User: A phenylalanine in a loop of the DUF5348 domain-containing protein from Anaerobranca sits at the heart of the site this antibody Fv covers.

The target sequence is MMGKLVYSKEKECWYFKGKENHFPISCGEHLQIKIFNKYRPCRVELAHDWYVILDNISFVLFKSFSYDVKYY

The starting Fv is VH: EVQLVESGGGLVKPGGSLRLSCAASGFTFGDDEMSWVRQTPEKRLEWVATITGRSGRSYFPDSVQGRFTISRDNAKNSLYLQMNSLRAEDTAVYYCARILEEGGIVAIDSWGQGTTVTVSS VL: DIVMTQTPLSLSVTPGQPASISCKSSQSLLHFKGYNILNWYLQKPGQSPQLLIYLASKRASGVPDRFSGSGSGTDFTLKISRVEAEDVGVYYCLQILQHPYTFGGGTKVEIK

Predicted starting complex, target first:
Amino acid sequence: MMGKLVYSKEKECWYFKGKENHFPISCGEHLQIKIFNKYRPCRVELAHDWYVILDNISFVLFKSFSYDVKYY
Amino acid sequence: EVQLVESGGGLVKPGGSLRLSCAASGFTFGDDEMSWVRQTPEKRLEWVATITGRSGRSYFPDSVQGRFTISRDNAKNSLYLQMNSLRAEDTAVYYCARILEEGGIVAIDSWGQGTTVTVSS
Amino acid sequence: DIVMTQTPLSLSVTPGQPASISCKSSQSLLHFKGYNILNWYLQKPGQSPQLLIYLASKRASGVPDRFSGSGSGTDFTLKISRVEAEDVGVYYCLQILQHPYTFGGGTKVEIK
Repeated sequence: MMGKLVYSKEKECWYFKGKENHFPISCGEHLQIKIFNKYRPCRVELAHDWYVILDNISFVLFKSFSYDVKYY
Repeated sequence: EVQLVESGGGLVKPGGSLRLSCAASGFTFGDDEMSWVRQTPEKRLEWVATITGRSGRSYFPDSVQGRFTISRDNAKNSLYLQMNSLRAEDTAVYYCARILEEGGIVAIDSWGQGTTVTVSS
Repeated sequence: DIVMTQTPLSLSVTPGQPASISCKSSQSLLHFKGYNILNWYLQKPGQSPQLLIYLASKRASGVPDRFSGSGSGTDFTLKISRVEAEDVGVYYCLQILQHPYTFGGGTKVEIK
């Protein structure tokens, strides 16, 4: 499923927003995230900040940005 | 309109403690990440603490880790900085600051007027 | 830690003339979303800092269009196309890409 990863300040979590579905994303969930025009497999984690982890490298998720993702 | 008003600064001896307060208004206080930033007598700016919104997670640089504690009371729209084991190098003007991550912005968008902390024998 | 280096340390500008301030970071500030997480602030005499530029190049609300930011990666520039008396103060760059958040050392702008 293609969609966007969008932060909810009220719920303090990230949501997947697709055409027909929207639901919260839990810590530790796997998805694909678009990085420089390519979808890459990653894991969403919360440690000190929200991160995605790709190939053992962590990248910060900023709450003001939305991210193109695929969920399966 | 966003307003941040600091208080609680003063003169304190090395090794002492001080608690700073920041009264916030004009926004939904509990949703936003809040920070303390200090300005040294040499006019250098230094980040000293951040606390997240409702989850209350806190972050500090190594220079104050273990000595400073940040907290918030969302019911009172208030932010606090507890400073323990104060040193001369902690002498600064302390600013309450809001980090805005909304509408494409990622920035400190609002600062208080500052409160002065002087650590001296 | 990301070290932020500003140049010059101070400058005196004739009113109506341009000014340019450099900020260089020890590591890239480019987020994978394609934005540089670099902000510019002005602290006018006797005031707290105020936001001028975010994401390296975007003007904050109410900031005159004579202020512009540019750069990417590690090299950033703030330009004032025509300096006015109200632009006097100390300018700071700030990165909040990662902890610890770090400021440049500041650039004092004066009118001569």

How do they meet?

Model: That residue, Phe62, and nearby Phe65 lie against hydrophobic side chains from VL and CDR-H3, while VH acids pair with target Lys9. Numbering is sequential along each chain, and residues labelled VH or VL belong to the antibody. All structures, and all verdicts on whether binding rises or falls, are computed rather than measured.

User: In the first trial, does VL F32L/Y35F hold the target more tightly?

Model: Seemingly not; its predicted grip loosens. In CDR-L1, Phe32 nestles among target Ile33, Ile35, Val52, Phe59 and Tyr67, and Tyr35 rests on Phe65. Leucine may underfill that pocket, but the variant has no reliable pose to check. The start remains the incumbent, the design to beat.

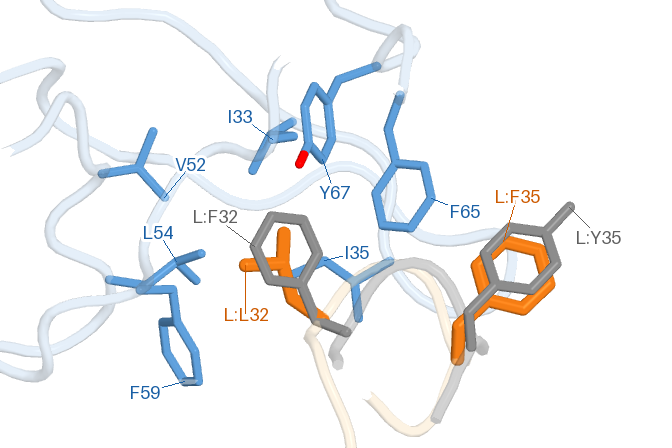
VL F32L/Y35F near target Ile35, Phe59 and Phe65, with old side chains gray, new ones orange and target residues blue. Each close-up shows one of several predicted models, with close polar atoms joined by dashes; the discussion ignores those that don't recur across predictions.

User: How would you describe the impact of VH G103N with VL H99P?

Model: Positive, the predictions say, and this becomes the incumbent. VH position 103 only grazes target Ser64 either way, and VL Pro99 loses histidine's faint contact with Asp49. Elsewhere, VH Glu33 gains a salt bridge to target Lys63, which may help, although VH Glu101 now sits near the like-charged Asp49.

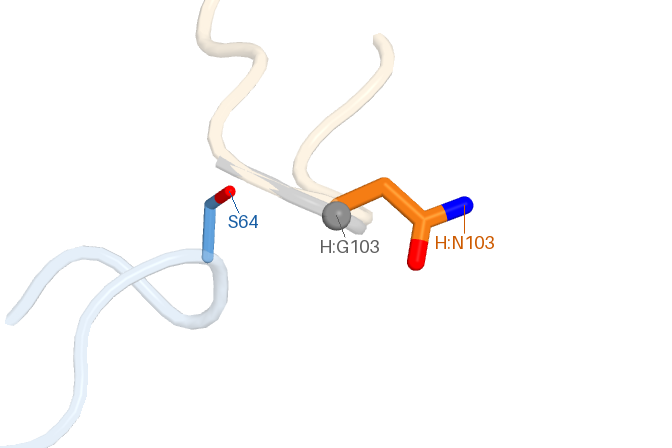
VH G103N beside target Ser64.

User: Is VH E102Y/N103T going to bind worse?

Model: Yes, worse in the prediction. In CDR-H3, Glu102 forms a salt bridge with target Lys9 and a backbone hydrogen bond to Ser64, which Asn103 brushes. Tyrosine lacks the charge, a plausible cost, though no dependable pose emerges.

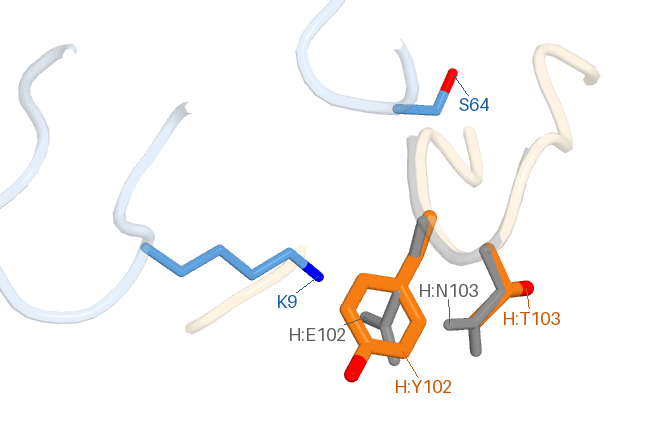
VH E102Y/N103T with target Lys9 and Ser64.

User: Does VL I96L/Y101P hold on more tightly?

Model: Seemingly not; its modelled grip loosens greatly. In CDR-L3, Ile96 only skims target Phe62 and Tyr101 has no stable contact. With the variant's pose uncertain, contacts cannot explain the drop.

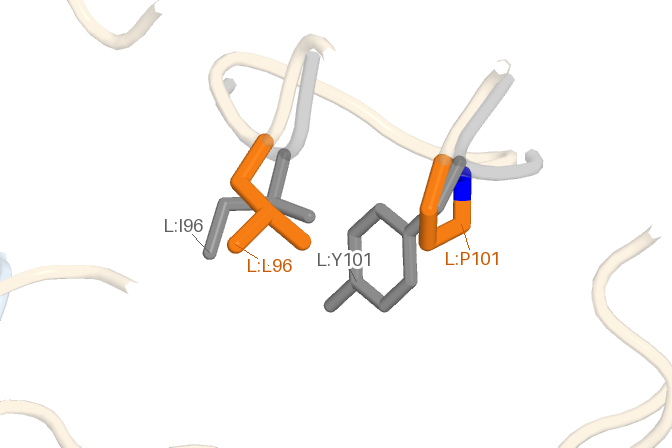
VL I96L/Y101P laid onto the earlier pose, with no target residue close enough to draw.

User: What is the impact of VH R57Y with VL I96M?

Model: Negative, by prediction. In CDR-H2, Arg57 lies against target Leu46 and His48 and hydrogen-bonds to the His48 backbone. Tyrosine still bonds to His48 but trades Leu46 for the smaller Ala47, perhaps burying less surface. VL Met96 grazes Phe62 as isoleucine does.

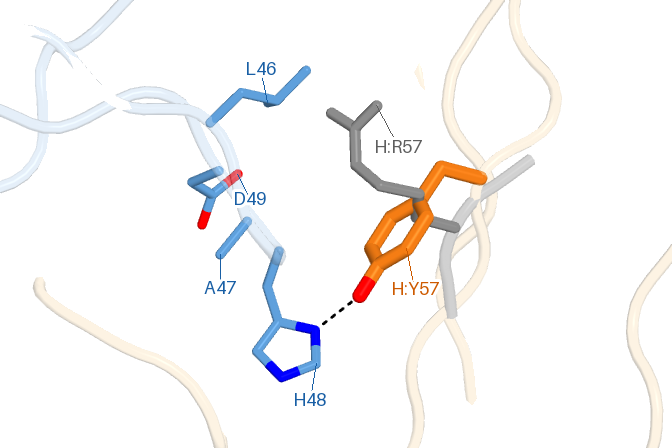
VH R57Y with target Leu46, Ala47 and His48.

User: Is VH E101N/V106I with VL Y101P going to bind worse?

Model: Yes, it is predicted to. VH Asn101 removes the charge clash with target Asp49 and bonds to Ser64, while VH Ile106 adds Ser64 to valine's contacts with Phe62 and Phe65. VL position 101 stays out of contact. However, VH Arg57 leaves His48 and VH Gly104 loses its Ser64 bond, which may outweigh the gains.

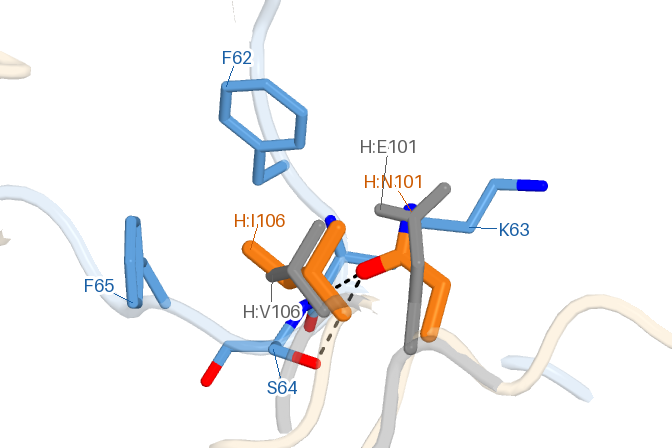
VH E101N/V106I with target Phe62, Lys63, Ser64 and Phe65.

User: Does VH E101N with VL I96L/Y101P hold on more tightly?

Model: Seemingly yes; the predicted grip tightens, making this the incumbent. The pose shifts, and VH Asn101 hydrogen-bonds to target Asp49, which glutamate would repel, and to the Leu61 and Lys63 backbone. VL Leu96 grazes His48 and Val60, while VL Pro101, VH Trp47 and VH Thr50 close around His48. The same VL pair fares badly without E101N, so the neutral amide makes the difference here, though the previous trial shows it is no guarantee.

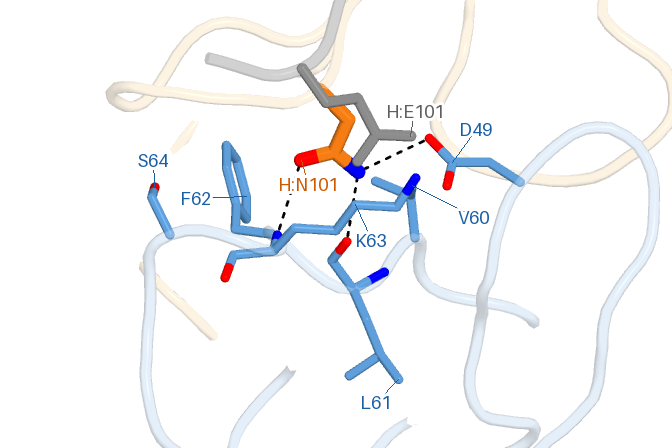
VH E101N with target Asp49, Leu61 and Lys63, the old binder laid onto the new pose.

User: How would you describe VH V106I with VL A60F?

Model: Positive, as computed, and both mutations join the incumbent. VH Val106 touches target Phe62, and the longer isoleucine also reaches Val60. VL position 60 makes no steady contact either way. Fuller hydrophobic packing may explain the gain, but neither mutation is tested alone.

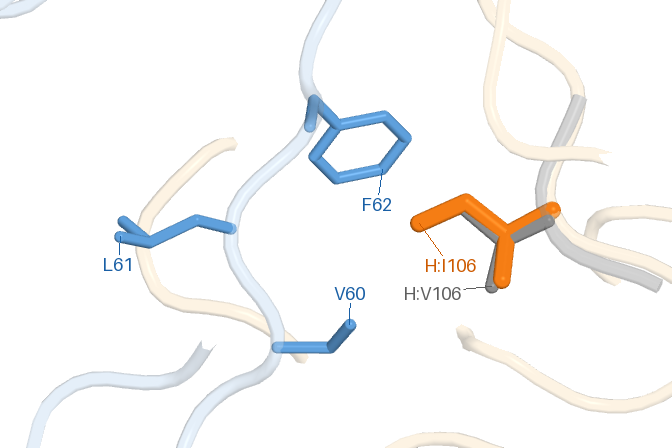
VH V106I with target Val60, Leu61 and Phe62.

User: Is VH Y59S with VL L97F going to bind worse?

Model: Yes, far worse in the model. VH Tyr59 covers target Leu46 and Ala47, whereas little serine reaches only Ala47. VL Phe97 keeps leucine's contact with Phe59 but loses the backbone hydrogen bond to Val60. The salt bridge from VH Asp32 to target Lys9 also goes.

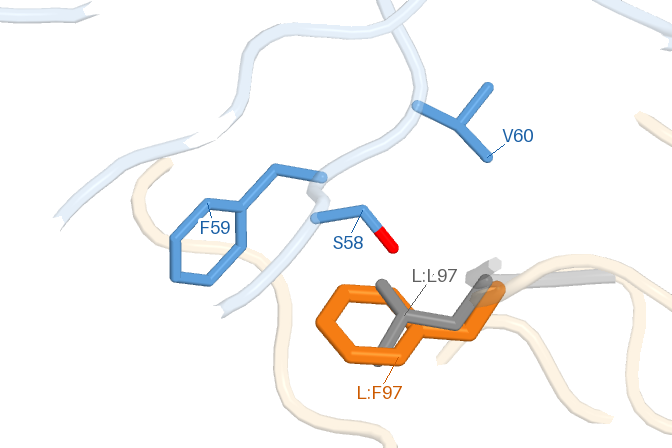
VL L97F with target Ser58, Phe59 and Val60.

User: Does VH D32E with VL F32L hold on more tightly?

Model: Seemingly not; the predicted grip is much looser. VH Glu32 keeps the salt bridge to target Lys9, but VL Leu32 loses Ile33 and Val52. That suggests the pocket needs the full aromatic ring.

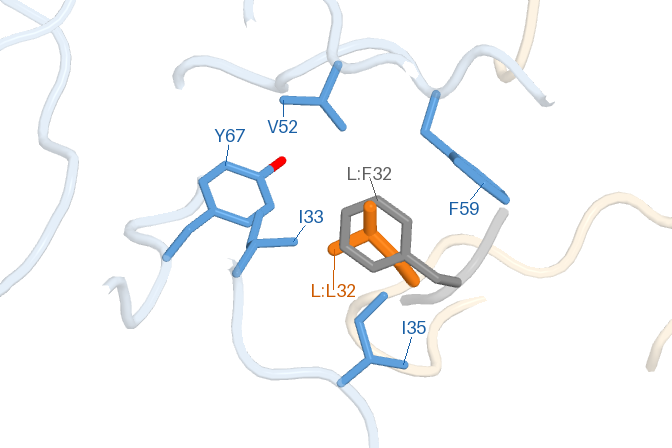
VL F32L with target Ile33, Ile35, Val52, Phe59 and Tyr67.

User: What is the impact of VH R54Y/R57K with VL P101I?

Model: Negative, by computation. VH Tyr54 still lies on target Glu12 but loses arginine's hydrogen bonds to Glu10 and Glu12, and VH Lys57 lets go of Leu46. VL Ile101 keeps the His48 contact. With the VH Asp32 salt bridge also gone, the cost probably lies in VH.

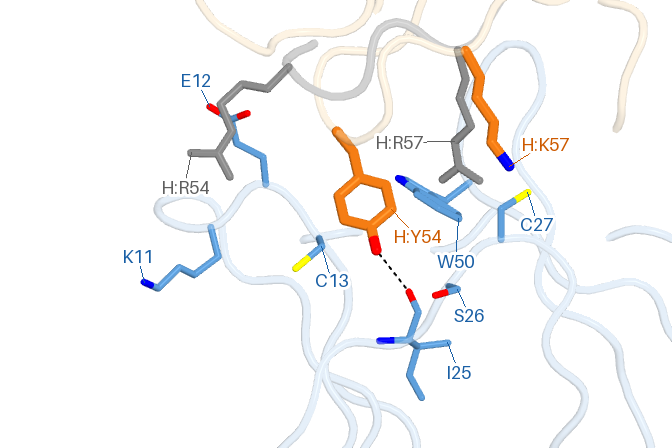
VH R54Y/R57K near target Lys11, Glu12 and Cys27, the old binder laid onto the new pose.

User: Is VL L96I/P101Q going to bind worse?

Model: Yes, the prediction is far worse. Ile96 skims target Phe62 instead of His48 and Val60, and Gln101 loses proline's contact with His48. The pose shifts, taking VH Thr50 off His48 and VH Tyr59 off Leu46 and Ala47. New hydrogen bonds to Ser64 apparently cannot replace that packing.

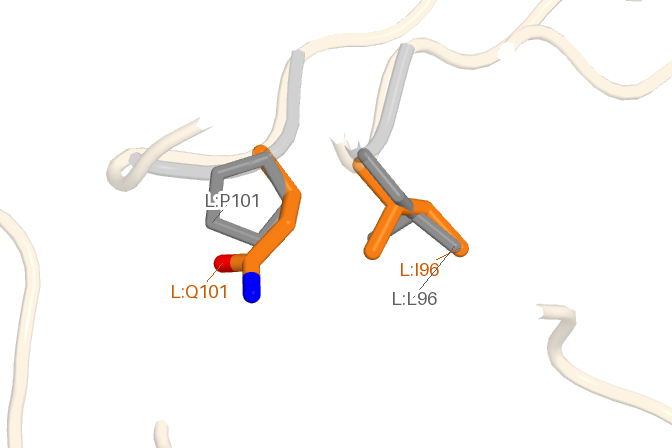
VL L96I/P101Q, the old binder laid onto the new pose, with no target residue close enough to draw.

User: Does VH G53H with VL F32K hold on more tightly?

Model: Seemingly not; the computed grip weakens sharply, and no trustworthy pose appears. Lysine would put a charge in the greasy pocket that VL Phe32 fills. Histidine adds bulk where VH Gly53 just brushes target Glu12. Either could hurt.

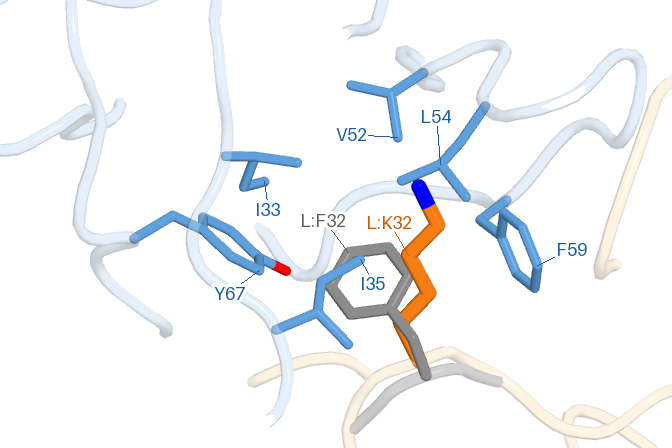
VL F32K laid onto the earlier pose, among target Ile33, Ile35, Val52, Phe59 and Tyr67.

User: How would you describe VH G104A with VL I37W?

Model: Strongly negative, by prediction. VH Gly104 makes a backbone bond to target Ser64, and VL Ile37 fits against Val60 and Phe62. Both replacements are larger and may crowd these spots, but the pose is too uncertain to tell.

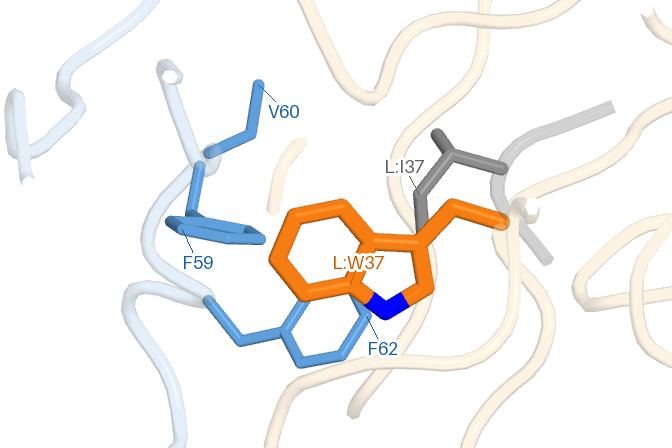
VL I37W with target Phe59, Val60 and Phe62.

User: Is VH G53M with VL L55F going to bind worse?

Model: Yes, worse as modelled. VH Met53 rests on target Glu12, which glycine hardly reaches, and VL Phe55 keeps leucine's contact with Phe62. VH Asp32 loses its bridge to Lys9, possibly disturbed by the methionine.

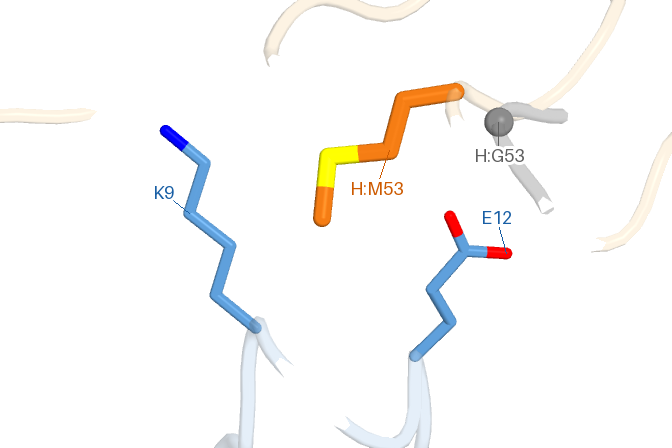
VH G53M with target Lys9 and Glu12.

User: Does VL F32V/P99H hold on more tightly?

Model: Seemingly not; the predicted grip slackens greatly. Val32 keeps only target Ile35 and Phe59 from the pocket. Pro99, in the incumbent's pose, lies against Ala47, His48 and Tyr51, whereas histidine merely grazes Ser58. Both losses of packing probably count.

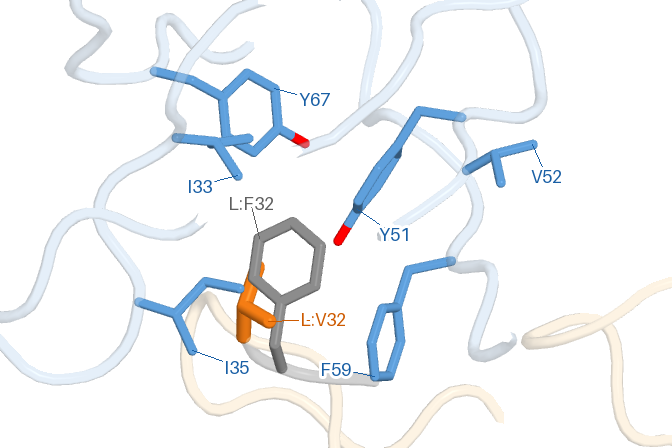
VL F32V with target Ile33, Ile35, Val52, Phe59 and Tyr67.

User: What is the impact of VH D32E with VL L30F?

Model: Strongly negative, the model says. The pose shifts, VH Glu32 misses target Lys9, VL Phe30 loses leucine's light touch on Phe59, and VL Pro99 leaves His48. Glutamate keeps the bridge in the earlier trial, so its extra length alone does not explain this.

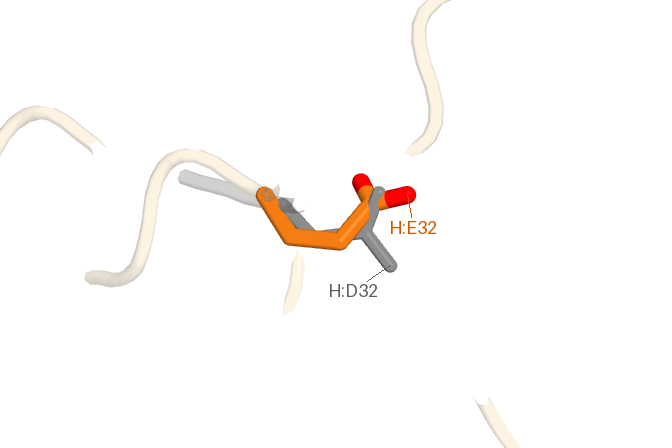
VH D32E, the old binder laid onto the new pose, with no target residue close enough to draw.

User: Which design comes out best?

Model: The one carrying VH E101N/G103N/V106I and VL A60F/I96L/H99P/Y101P. It is predicted to bind far better than the start, with moderate confidence in its interface.

Its sequence is VH: EVQLVESGGGLVKPGGSLRLSCAASGFTFGDDEMSWVRQTPEKRLEWVATITGRSGRSYFPDSVQGRFTISRDNAKNSLYLQMNSLRAEDTAVYYCARILNENGIIAIDSWGQGTTVTVSS VL: DIVMTQTPLSLSVTPGQPASISCKSSQSLLHFKGYNILNWYLQKPGQSPQLLIYLASKRFSGVPDRFSGSGSGTDFTLKISRVEAEDVGVYYCLQLLQPPPTFGGGTKVEIK

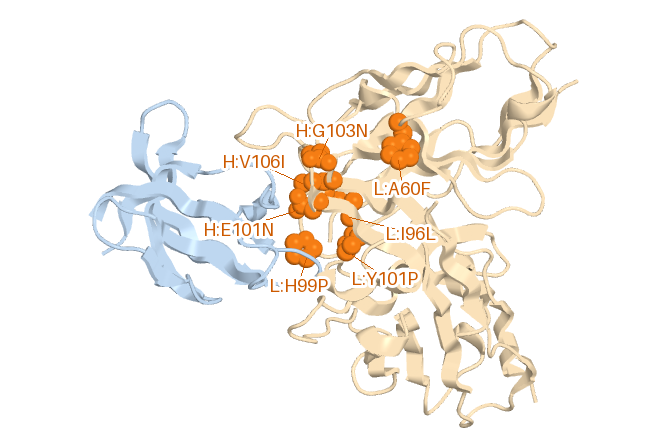
The final complex, target pale blue and binder pale orange, with side chains that differ from the start as orange spheres.

User: What does this target want from a binder?

Model: The predictions favor phenylalanine at VL 32, filling the pocket of target Ile33, Ile35, Val52, Phe59 and Tyr67. They favor aliphatic side chains at VH 106 and VL 37 against Val60 and Phe62, with VL Leu97 bonding backbone to backbone with Val60. Around Leu46, Ala47 and His48, they favor packing from VH Tyr59, VH Arg57 and the prolines at VL 99 and 101.

The preferred polar partners are VH Asp32 and Glu102 for target Lys9, VH Glu33 for Lys63, VH Arg54 for Glu10 and Glu12, and a neutral amide at VH 101 beside Asp49.

They disfavor smaller or charged residues at VL 32, and extra bulk at VH 53, VH 104 or VL 37. Every trial combines mutations, so these single-position preferences remain inferences.